User: The target is the bacterial molybdopterin synthase catalytic subunit.

Target sequence: MFLIKSEEFDIESYKKELRLDECGGYCSFEGWVRNHNNDNQVRGLEYSAYEELAVATGEKIVAQAKELFDIEEAICIHRVGKLAIGDLAVWVGVSAKHRGATFEACQYIINTLKADVPIWKKEFYLDKETHEWVSNIESRP

Starting binder: GEELSPEEIKEGIKLARLNAKAFVKIAVKEEEFKGLSPKEIEKLQDLAFENMMKAVKKDPKLLKHTDNAKLLWDFFQQGYKQLINQ

Predicted complex (target, then binder):
């Protein structure tokens, strides 16, 4: 399942959907808004998305993770809108019978999301009156 | 891959058009662009896509990056300069 949310969301509500009786392992990733990027001091950011294509692409990524790795379920949720430092930008949760597959699938989902999903980031800086549109792909994943 | 199949080229061009047009609709919400009419926004969408395709002609690998916000912003700005100079 892949969702885009314009408001804060409760991870625990979605994590309960990943608690399957056959699963002995759970892995999650939380992406938070940092106060720096490429030597700039960041005061906040705004995520925008082409939502129809982003959801379709994100759902395909989750389905591909289930095909590639021995996992039972996965959920990915990405925020859009204005976020402050420390806010939750993205959450990935993965449940499987065994822990190894959870790590592999979680990493696959977040890396592929950043590469292929049309979610666009605008950064606001402390020492600049302007803002910049920046790549969602990290140089150091 | 390094080289794109014909199918990858077709899909990349489709995505380039969709991403360029969608990004323009988002970018024009910024204060400095609020004076643009719906017809001017549509023209800007066409110009941004055309500028991207000119770059793709020189470097077809850009079809793998049609959702890159930095590139989309650059082509938007080129289109805007063209629009206001017409």
């Amino acid at each position: 399942m892949f969702l885009i949310k314009s408001e804060e969301f409760d991870i625990e509500s979605y994590k309960k959907e990943l608690r399957l009786d056959e699963c002995g392992g759970y892995c999650s990733f939380e992406g938070w808004v940092r106060n720096h990027n490429n030597d700039n001091q960041v005061r906040g950011l705004e995520y925008s998305a082409y939502e129809e294509l982003a959801v379709a692409t994100g759902e395909k990524i989750v389905a591909q993770a289930k095909e590639l790795f021995d996992i039972e379920e996965a959920i990915c949720i990405h925020r859009v809108g204005k976020l402050a430092i420390g806010d939750l930008a993205v959450w990935v949760g993965v449940s499987a019978k065994h822990r190894g597959a959870t790590f592999e699938a979680c990493q696959y989902i977040i890396n592929t999301l950043k590469a292929d999903v049309p979610i666009w980031k605008k950064e606001f800086y402390l020492d600049k009156e302007t803002h910049e549109w920046v790549s969602n792909i990290e140089s150091r994943p | 891959g390094e080289e794109l199949s014909p199918e990858e080229i077709k899909e990349g061009i489709k995505l380039a058009r969709l991403n360029a047009k969608a990004f323009v609709k988002i970018a024009v919400k910024e204060e400095e662009f609020k004076g643009l009419s719906p017809k001017e926004i549509e023209k800007l969408q066409d110009l941004a896509f055309e500028n991207m395709m000119k770059a793709v002609k020189k470097d077809p690998k850009l079809l793998k990056h049609t959702d890159n916000a930095k590139l989309l912003w650059d082509f938007f700005q080129q289109g805007y300069k063209q629009l206001i100079n017409q």

All structures and effects on binding here are computed predictions, untested by experiment.

What do Ile26Leu and Asp67Arg do to the binder?

Expert: This variant ranks worse than the start. In the binder's first helix, Leu26 still touches target Ser48 and Trp120 but loses Trp133. Loop residue 67 keeps its backbone hydrogen bond to target Trp120 while shifting from Pro118 to Asp116. Either lost nonpolar contact could explain the setback.

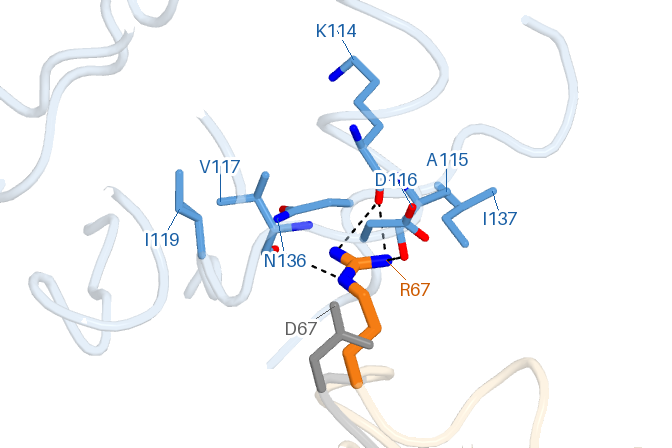
Asp67Arg near target Ala115 and Asp116, with the old side chain gray, the new one orange and target residues blue. Here and below, any dashes link polar atoms that lie close in one sampled model; a bond that most other predictions lack is treated as absent in the text.

User: What about Phe23Leu, Asp67Phe, Asn68Leu and Ala69Val?

Expert: They come out far behind in the prediction, with no reliable binding pose. Originally, binder Phe23 and Ala69 lie against target Trp120 and Trp133, and binder Asn68 hydrogen-bonds to target Ser135. Leucine's side chain cannot form that bond, and the tryptophan packing may suffer too.

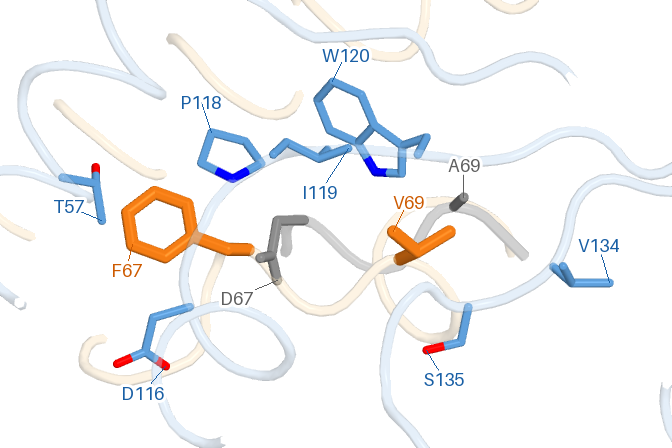
Asp67Phe and Ala69Val with target Pro118, Trp120 and Ser135.

User: And Leu18Lys, Val56Ile, Leu63Phe and Thr66Ile?

Expert: These are expected to hurt badly, leaving the binder's placement uncertain. Of the original residues, Leu18 grazes target Tyr50 and the others make no lasting contact, so the interface offers little explanation.

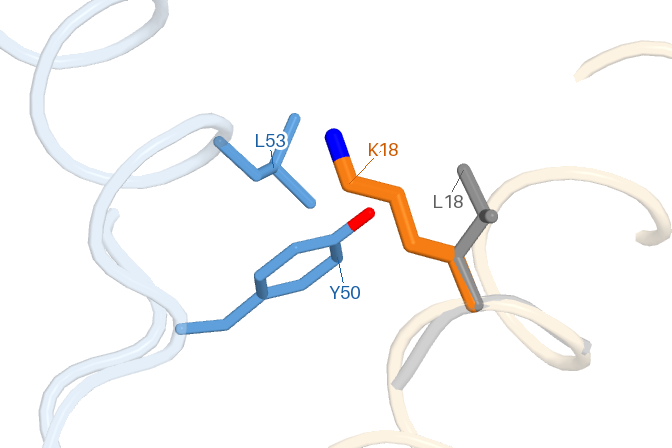
Leu18Lys overlaid on the earlier pose, beside target Tyr50 and Leu53.

User: How do Asp67Asn and Asn68Asp fare?

Expert: The pair comes out ahead in the prediction and gives the best design so far. Binder Asn67 keeps the backbone bond to target Trp120, rests against Asp116 and adds hydrogen bonds to the backbone of Ala115 and Asp116. Binder Asp68 retains the bond to target Ser135 and now also packs against it. Unlike aspartate, asparagine's side chain can donate hydrogen bonds, which plausibly suits this stretch of backbone, though neither substitution is tested alone.

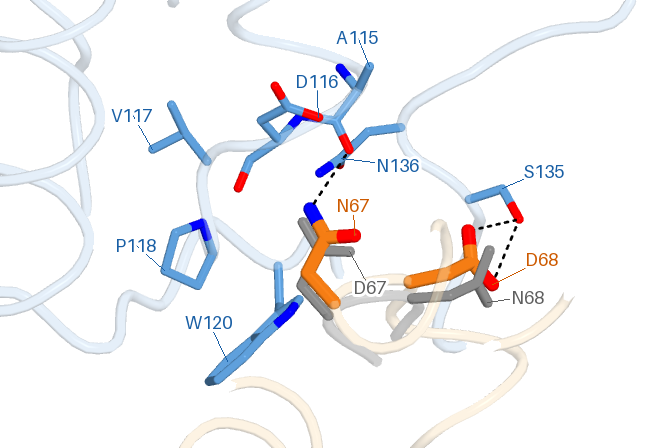
Asp67Asn and Asn68Asp with target Ala115, Asp116, Trp120 and Ser135.

User: On that design, what happens with Phe23Leu and Glu30Tyr?

Expert: The variant ranks far worse, and no dependable pose emerges. Binder Glu30 forms a salt bridge with target Lys122 and hydrogen bonds with His131 and Trp133. Tyrosine removes that charge, while Leu23 takes an aromatic ring away from the target's tryptophans. Either loss may matter.

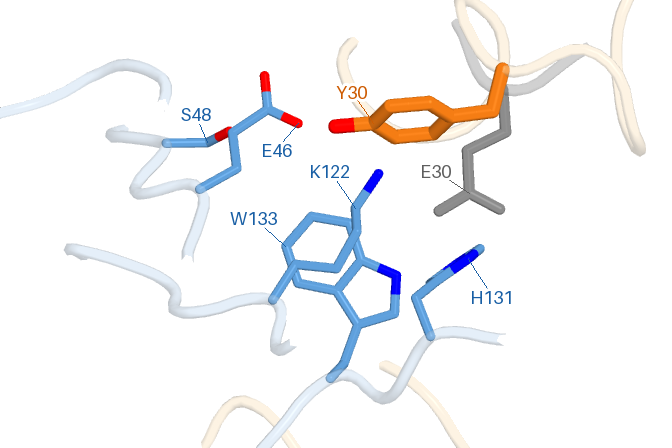
Glu30Tyr placed on the earlier pose, near target Lys122, His131 and Trp133.

User: What about Leu18Ala, Phe23Thr, Asn67Phe and Leu72Ile?

Expert: Together they are predicted to be very harmful, and the new contacts cannot be assigned. Binder Phe67 lacks the amide that bonds to the target backbone, and the changes at 23 and 72 reshape two partners of target Trp120, so several contacts may weaken at once.

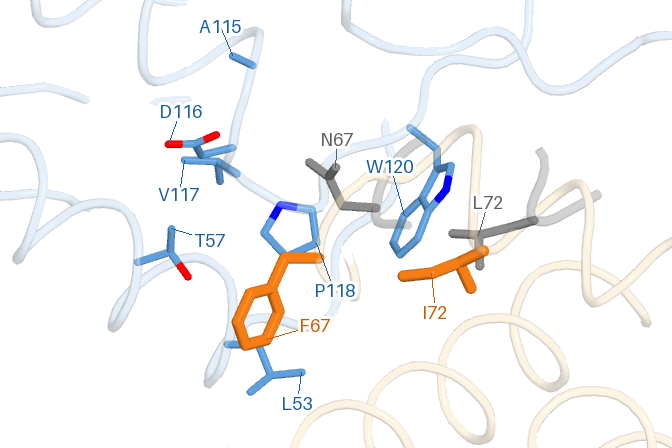
Asn67Phe and Leu72Ile with target Ala115, Asp116, Pro118 and Trp120.

User: And Phe23Gln with Asp68Gln?

Expert: This falls far behind in the prediction, without a settled pose. Polar glutamine is probably a poor substitute for binder Phe23 against the target's tryptophans, and the longer side chain at 68 may disturb the bond to target Ser135.

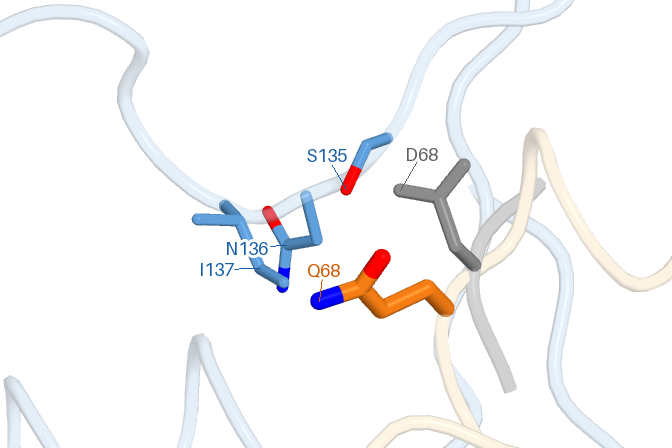
Asp68Gln beside target Ser135, Asn136 and Ile137.

User: What do Leu18Ala and Glu30Leu do?

Expert: They are expected to hurt greatly, and the modelled complex is unreliable. Binder Leu30 cannot form the salt bridge to target Lys122. That is a plausible cause, although shortening binder Leu18 near target Tyr50 may contribute.

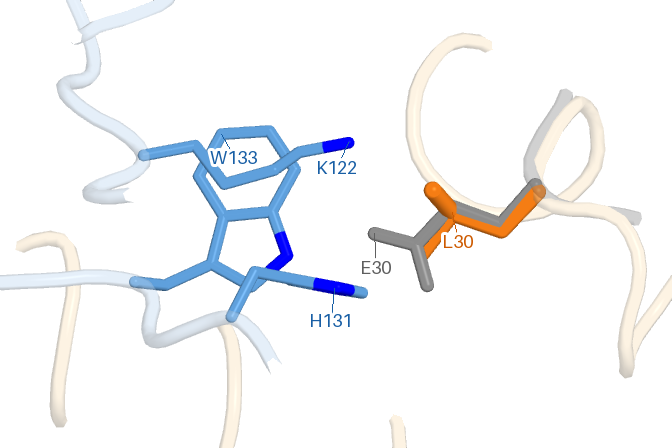
Glu30Leu overlaid on the earlier pose, with target Lys122, His131 and Trp133.

User: How about Asn19Trp and Ala69Trp?

Expert: The variant ranks much worse, with no clear docking arrangement. Binder Asn19 and Ala69 already touch target Trp120, so two bulky rings may overcrowd that area.

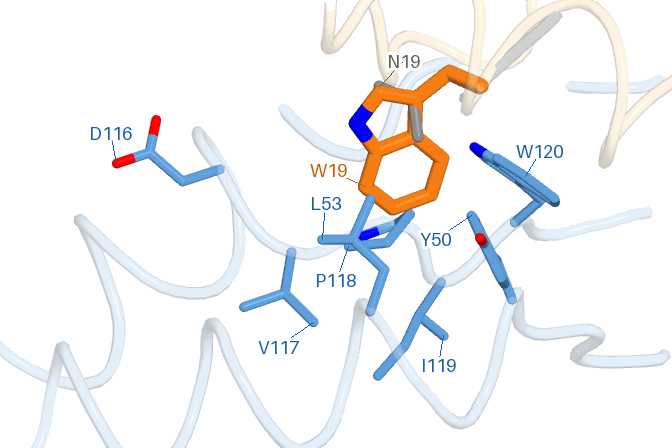
Asn19Trp placed on the earlier pose, near target Leu53, Pro118 and Trp120.

User: What follows from Asn19Leu, Glu30Asp, Lys61Ala and Trp73Ser?

Expert: This set is predicted to be helpful, and all four substitutions enter the best design so far. Binder Leu19 reaches target Pro118 as well as Trp120, a sensible nonpolar match. The shorter Asp30 keeps the salt bridge to target Lys122 and the bond to His131, but loses the bond to Trp133. Binder Ser73 still touches target Trp133, and position 61 stays off the interface.

Elsewhere, binder Ile26 gains contact with target Trp133, and binder Leu15 loosens from target Leu53. Binder Asn67 trades its bond to the backbone of target Asp116 for one to Val117 and adds a bond to Trp120. No single substitution can take the credit.

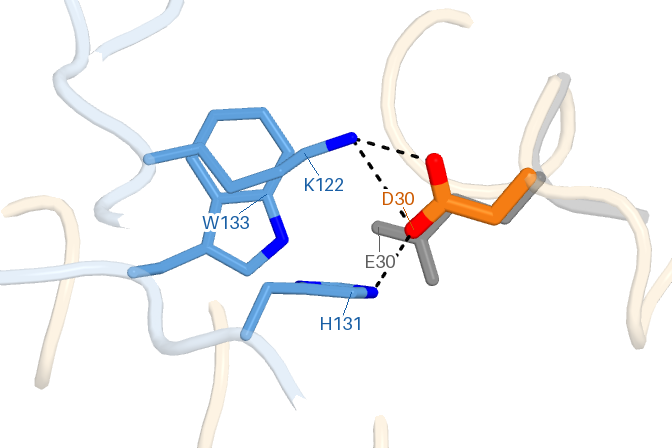
Glu30Asp with target Lys122, His131 and Trp133.

User: From there, what about Leu18Ile, Asn67Asp, Ala69Val and Ser73Val?

Expert: They come out far behind in the prediction. Binder Asp67 keeps only its backbone bond to target Trp120, and binder Asp68 loses its bond to target Ser135. Packing grows, with Ile18 against target Tyr50 and Val69 reaching target Trp133 and Val134, but apparently does not make up for the loop's lost hydrogen bonds.

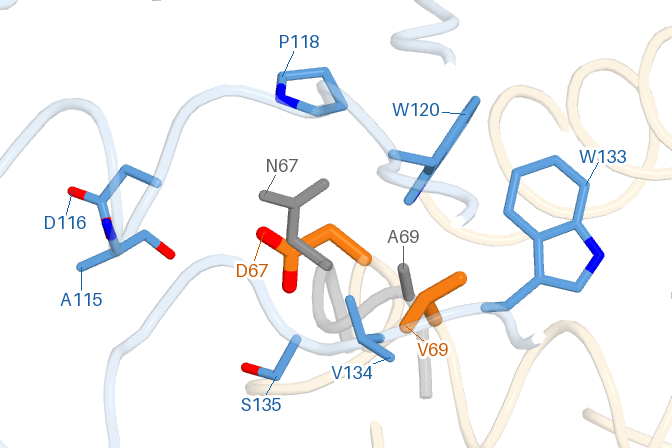
Asn67Asp and Ala69Val with target Ala115, Trp120, Trp133 and Val134.

User: And Leu15Ile, Leu19Phe, Lys70Arg and Leu72Phe?

Expert: This variant ranks far worse. Binder Phe19 adds contact with target Leu53 as Ile15 leaves it, and positions 70 and 72 keep their partners. However, the unchanged binder Asn67 loses its backbone-mediated bonds with target Ala115 and Trp120 and its contact with Pro118. The larger rings may displace the loop.

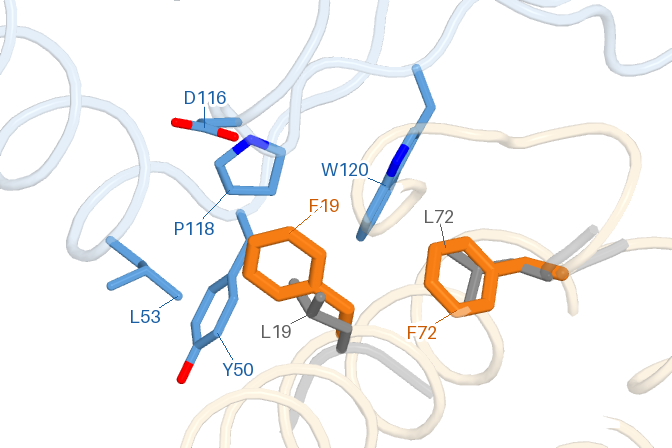
Leu19Phe and Leu72Phe with target Leu53, Pro118 and Trp120.

User: How do Leu19Ile, Phe23Leu, Ile26Lys and Ser73Trp fare?

Expert: They are predicted to be strongly harmful, yielding no trustworthy pose. Binder Ile26 sits against target Ser48, Trp120 and Trp133, where lysine might bury a charge close to target Lys122. The binder also loses the Phe23 ring, so the cause is unresolved.

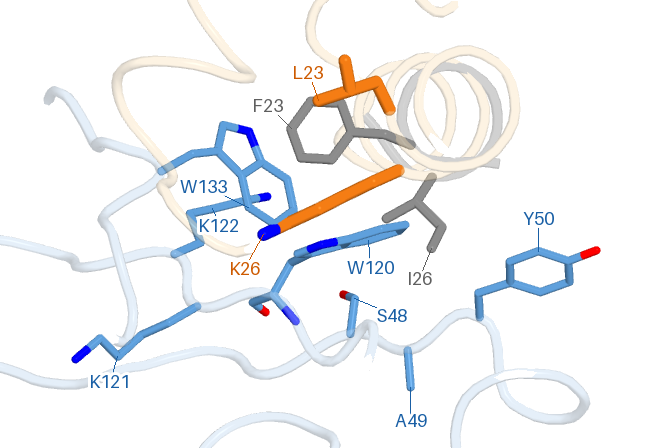
Ile26Lys and Phe23Leu overlaid on the earlier pose, near target Ser48, Trp120, Lys122 and Trp133.

User: What about Leu19Val, Phe23Tyr, Ala27Met and Asn67Val?

Expert: These are expected to hurt considerably. Binder Val19 loses target Pro118, and binder Tyr23 and Ser73 lose target Trp133, although Met27 now lies against it. Val67 touches target Asp116 and Pro118, but its only remaining hydrogen bond is the backbone one to Trp120. The losses seem to outweigh the added packing.

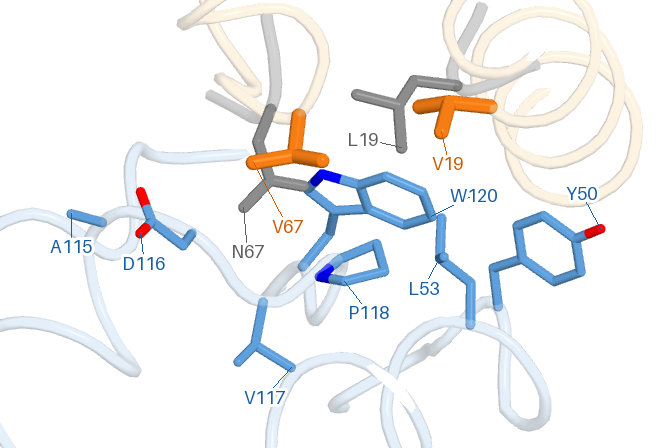
Asn67Val and Leu19Val with target Ala115, Val117, Pro118 and Trp120.

User: And Ala16Gly with Phe33Tyr?

Expert: The variant ranks about the same and is not carried forward. Neither position steadily touches the target before or after. Binder Ala22 loses contact with target Trp120 at no evident cost.

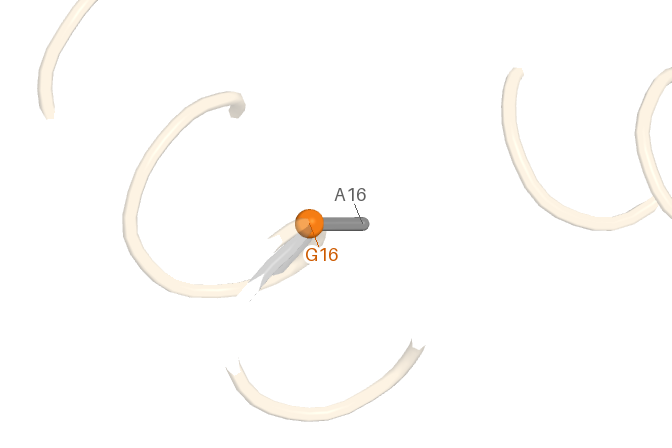
Ala16Gly, with no target residue close enough to draw.

User: What do Gly1Ser and Ala16Gly do?

Expert: They are predicted to be harmless but bring no clear gain, so the best design so far stands. Both positions remain without lasting target contact.

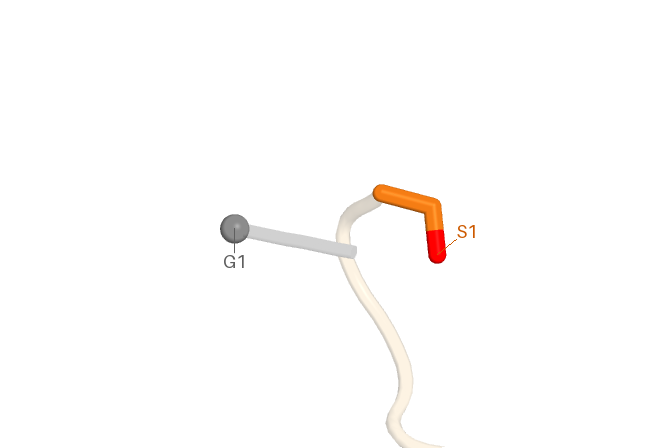
Gly1Ser, with the old binder laid onto the new pose and no target residue nearby.

User: Which design is best overall, and what does this target want?

Expert: The best carries Asn19Leu, Glu30Asp, Lys61Ala, Asp67Asn, Asn68Asp and Trp73Ser. It ranks far better than the start, with a confidently predicted interface.

Final binder: GEELSPEEIKEGIKLARLLAKAFVKIAVKDEEFKGLSPKEIEKLQDLAFENMMKAVKKDPALLKHTNDAKLLSDFFQQGYKQLINQ

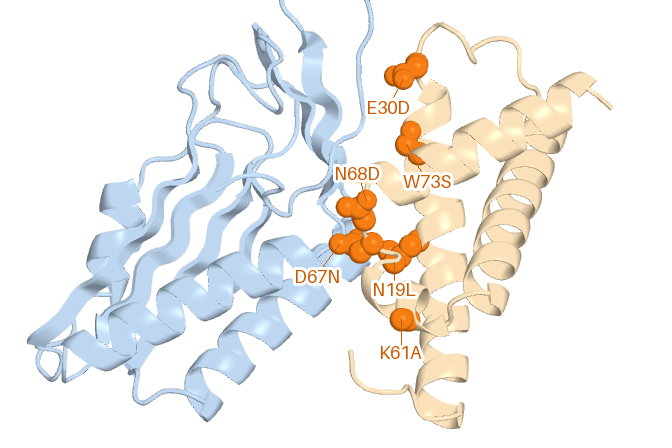
The final complex, with the target pale blue, the binder pale orange and side chains that differ from the start as orange spheres.

The predictions favor a largely nonpolar face around target Trp120 and Trp133. Binder Leu19, Ala22, Phe23 and Ile26 supply it from the first helix, joined by Ala69, Leu72 and Ser73 from the fourth, where position 73 needs no large ring. Around that face, they favor an acidic residue at binder position 30 for target Lys122, asparagine at 67 for the backbone of target Ala115 and Val117, and a short hydrogen-bonding residue such as aspartate at 68 for target Ser135.

They disfavor variants that replace binder Phe23, enlarge Ala69, put aromatic rings at 19 or 72, remove the charge at 30 or give up Asn67. Those substitutions all come with others, so each caution is an inference. Extra packing appears to be a poor trade when it costs the hydrogen bonds of the binder's loop at 67 and 68.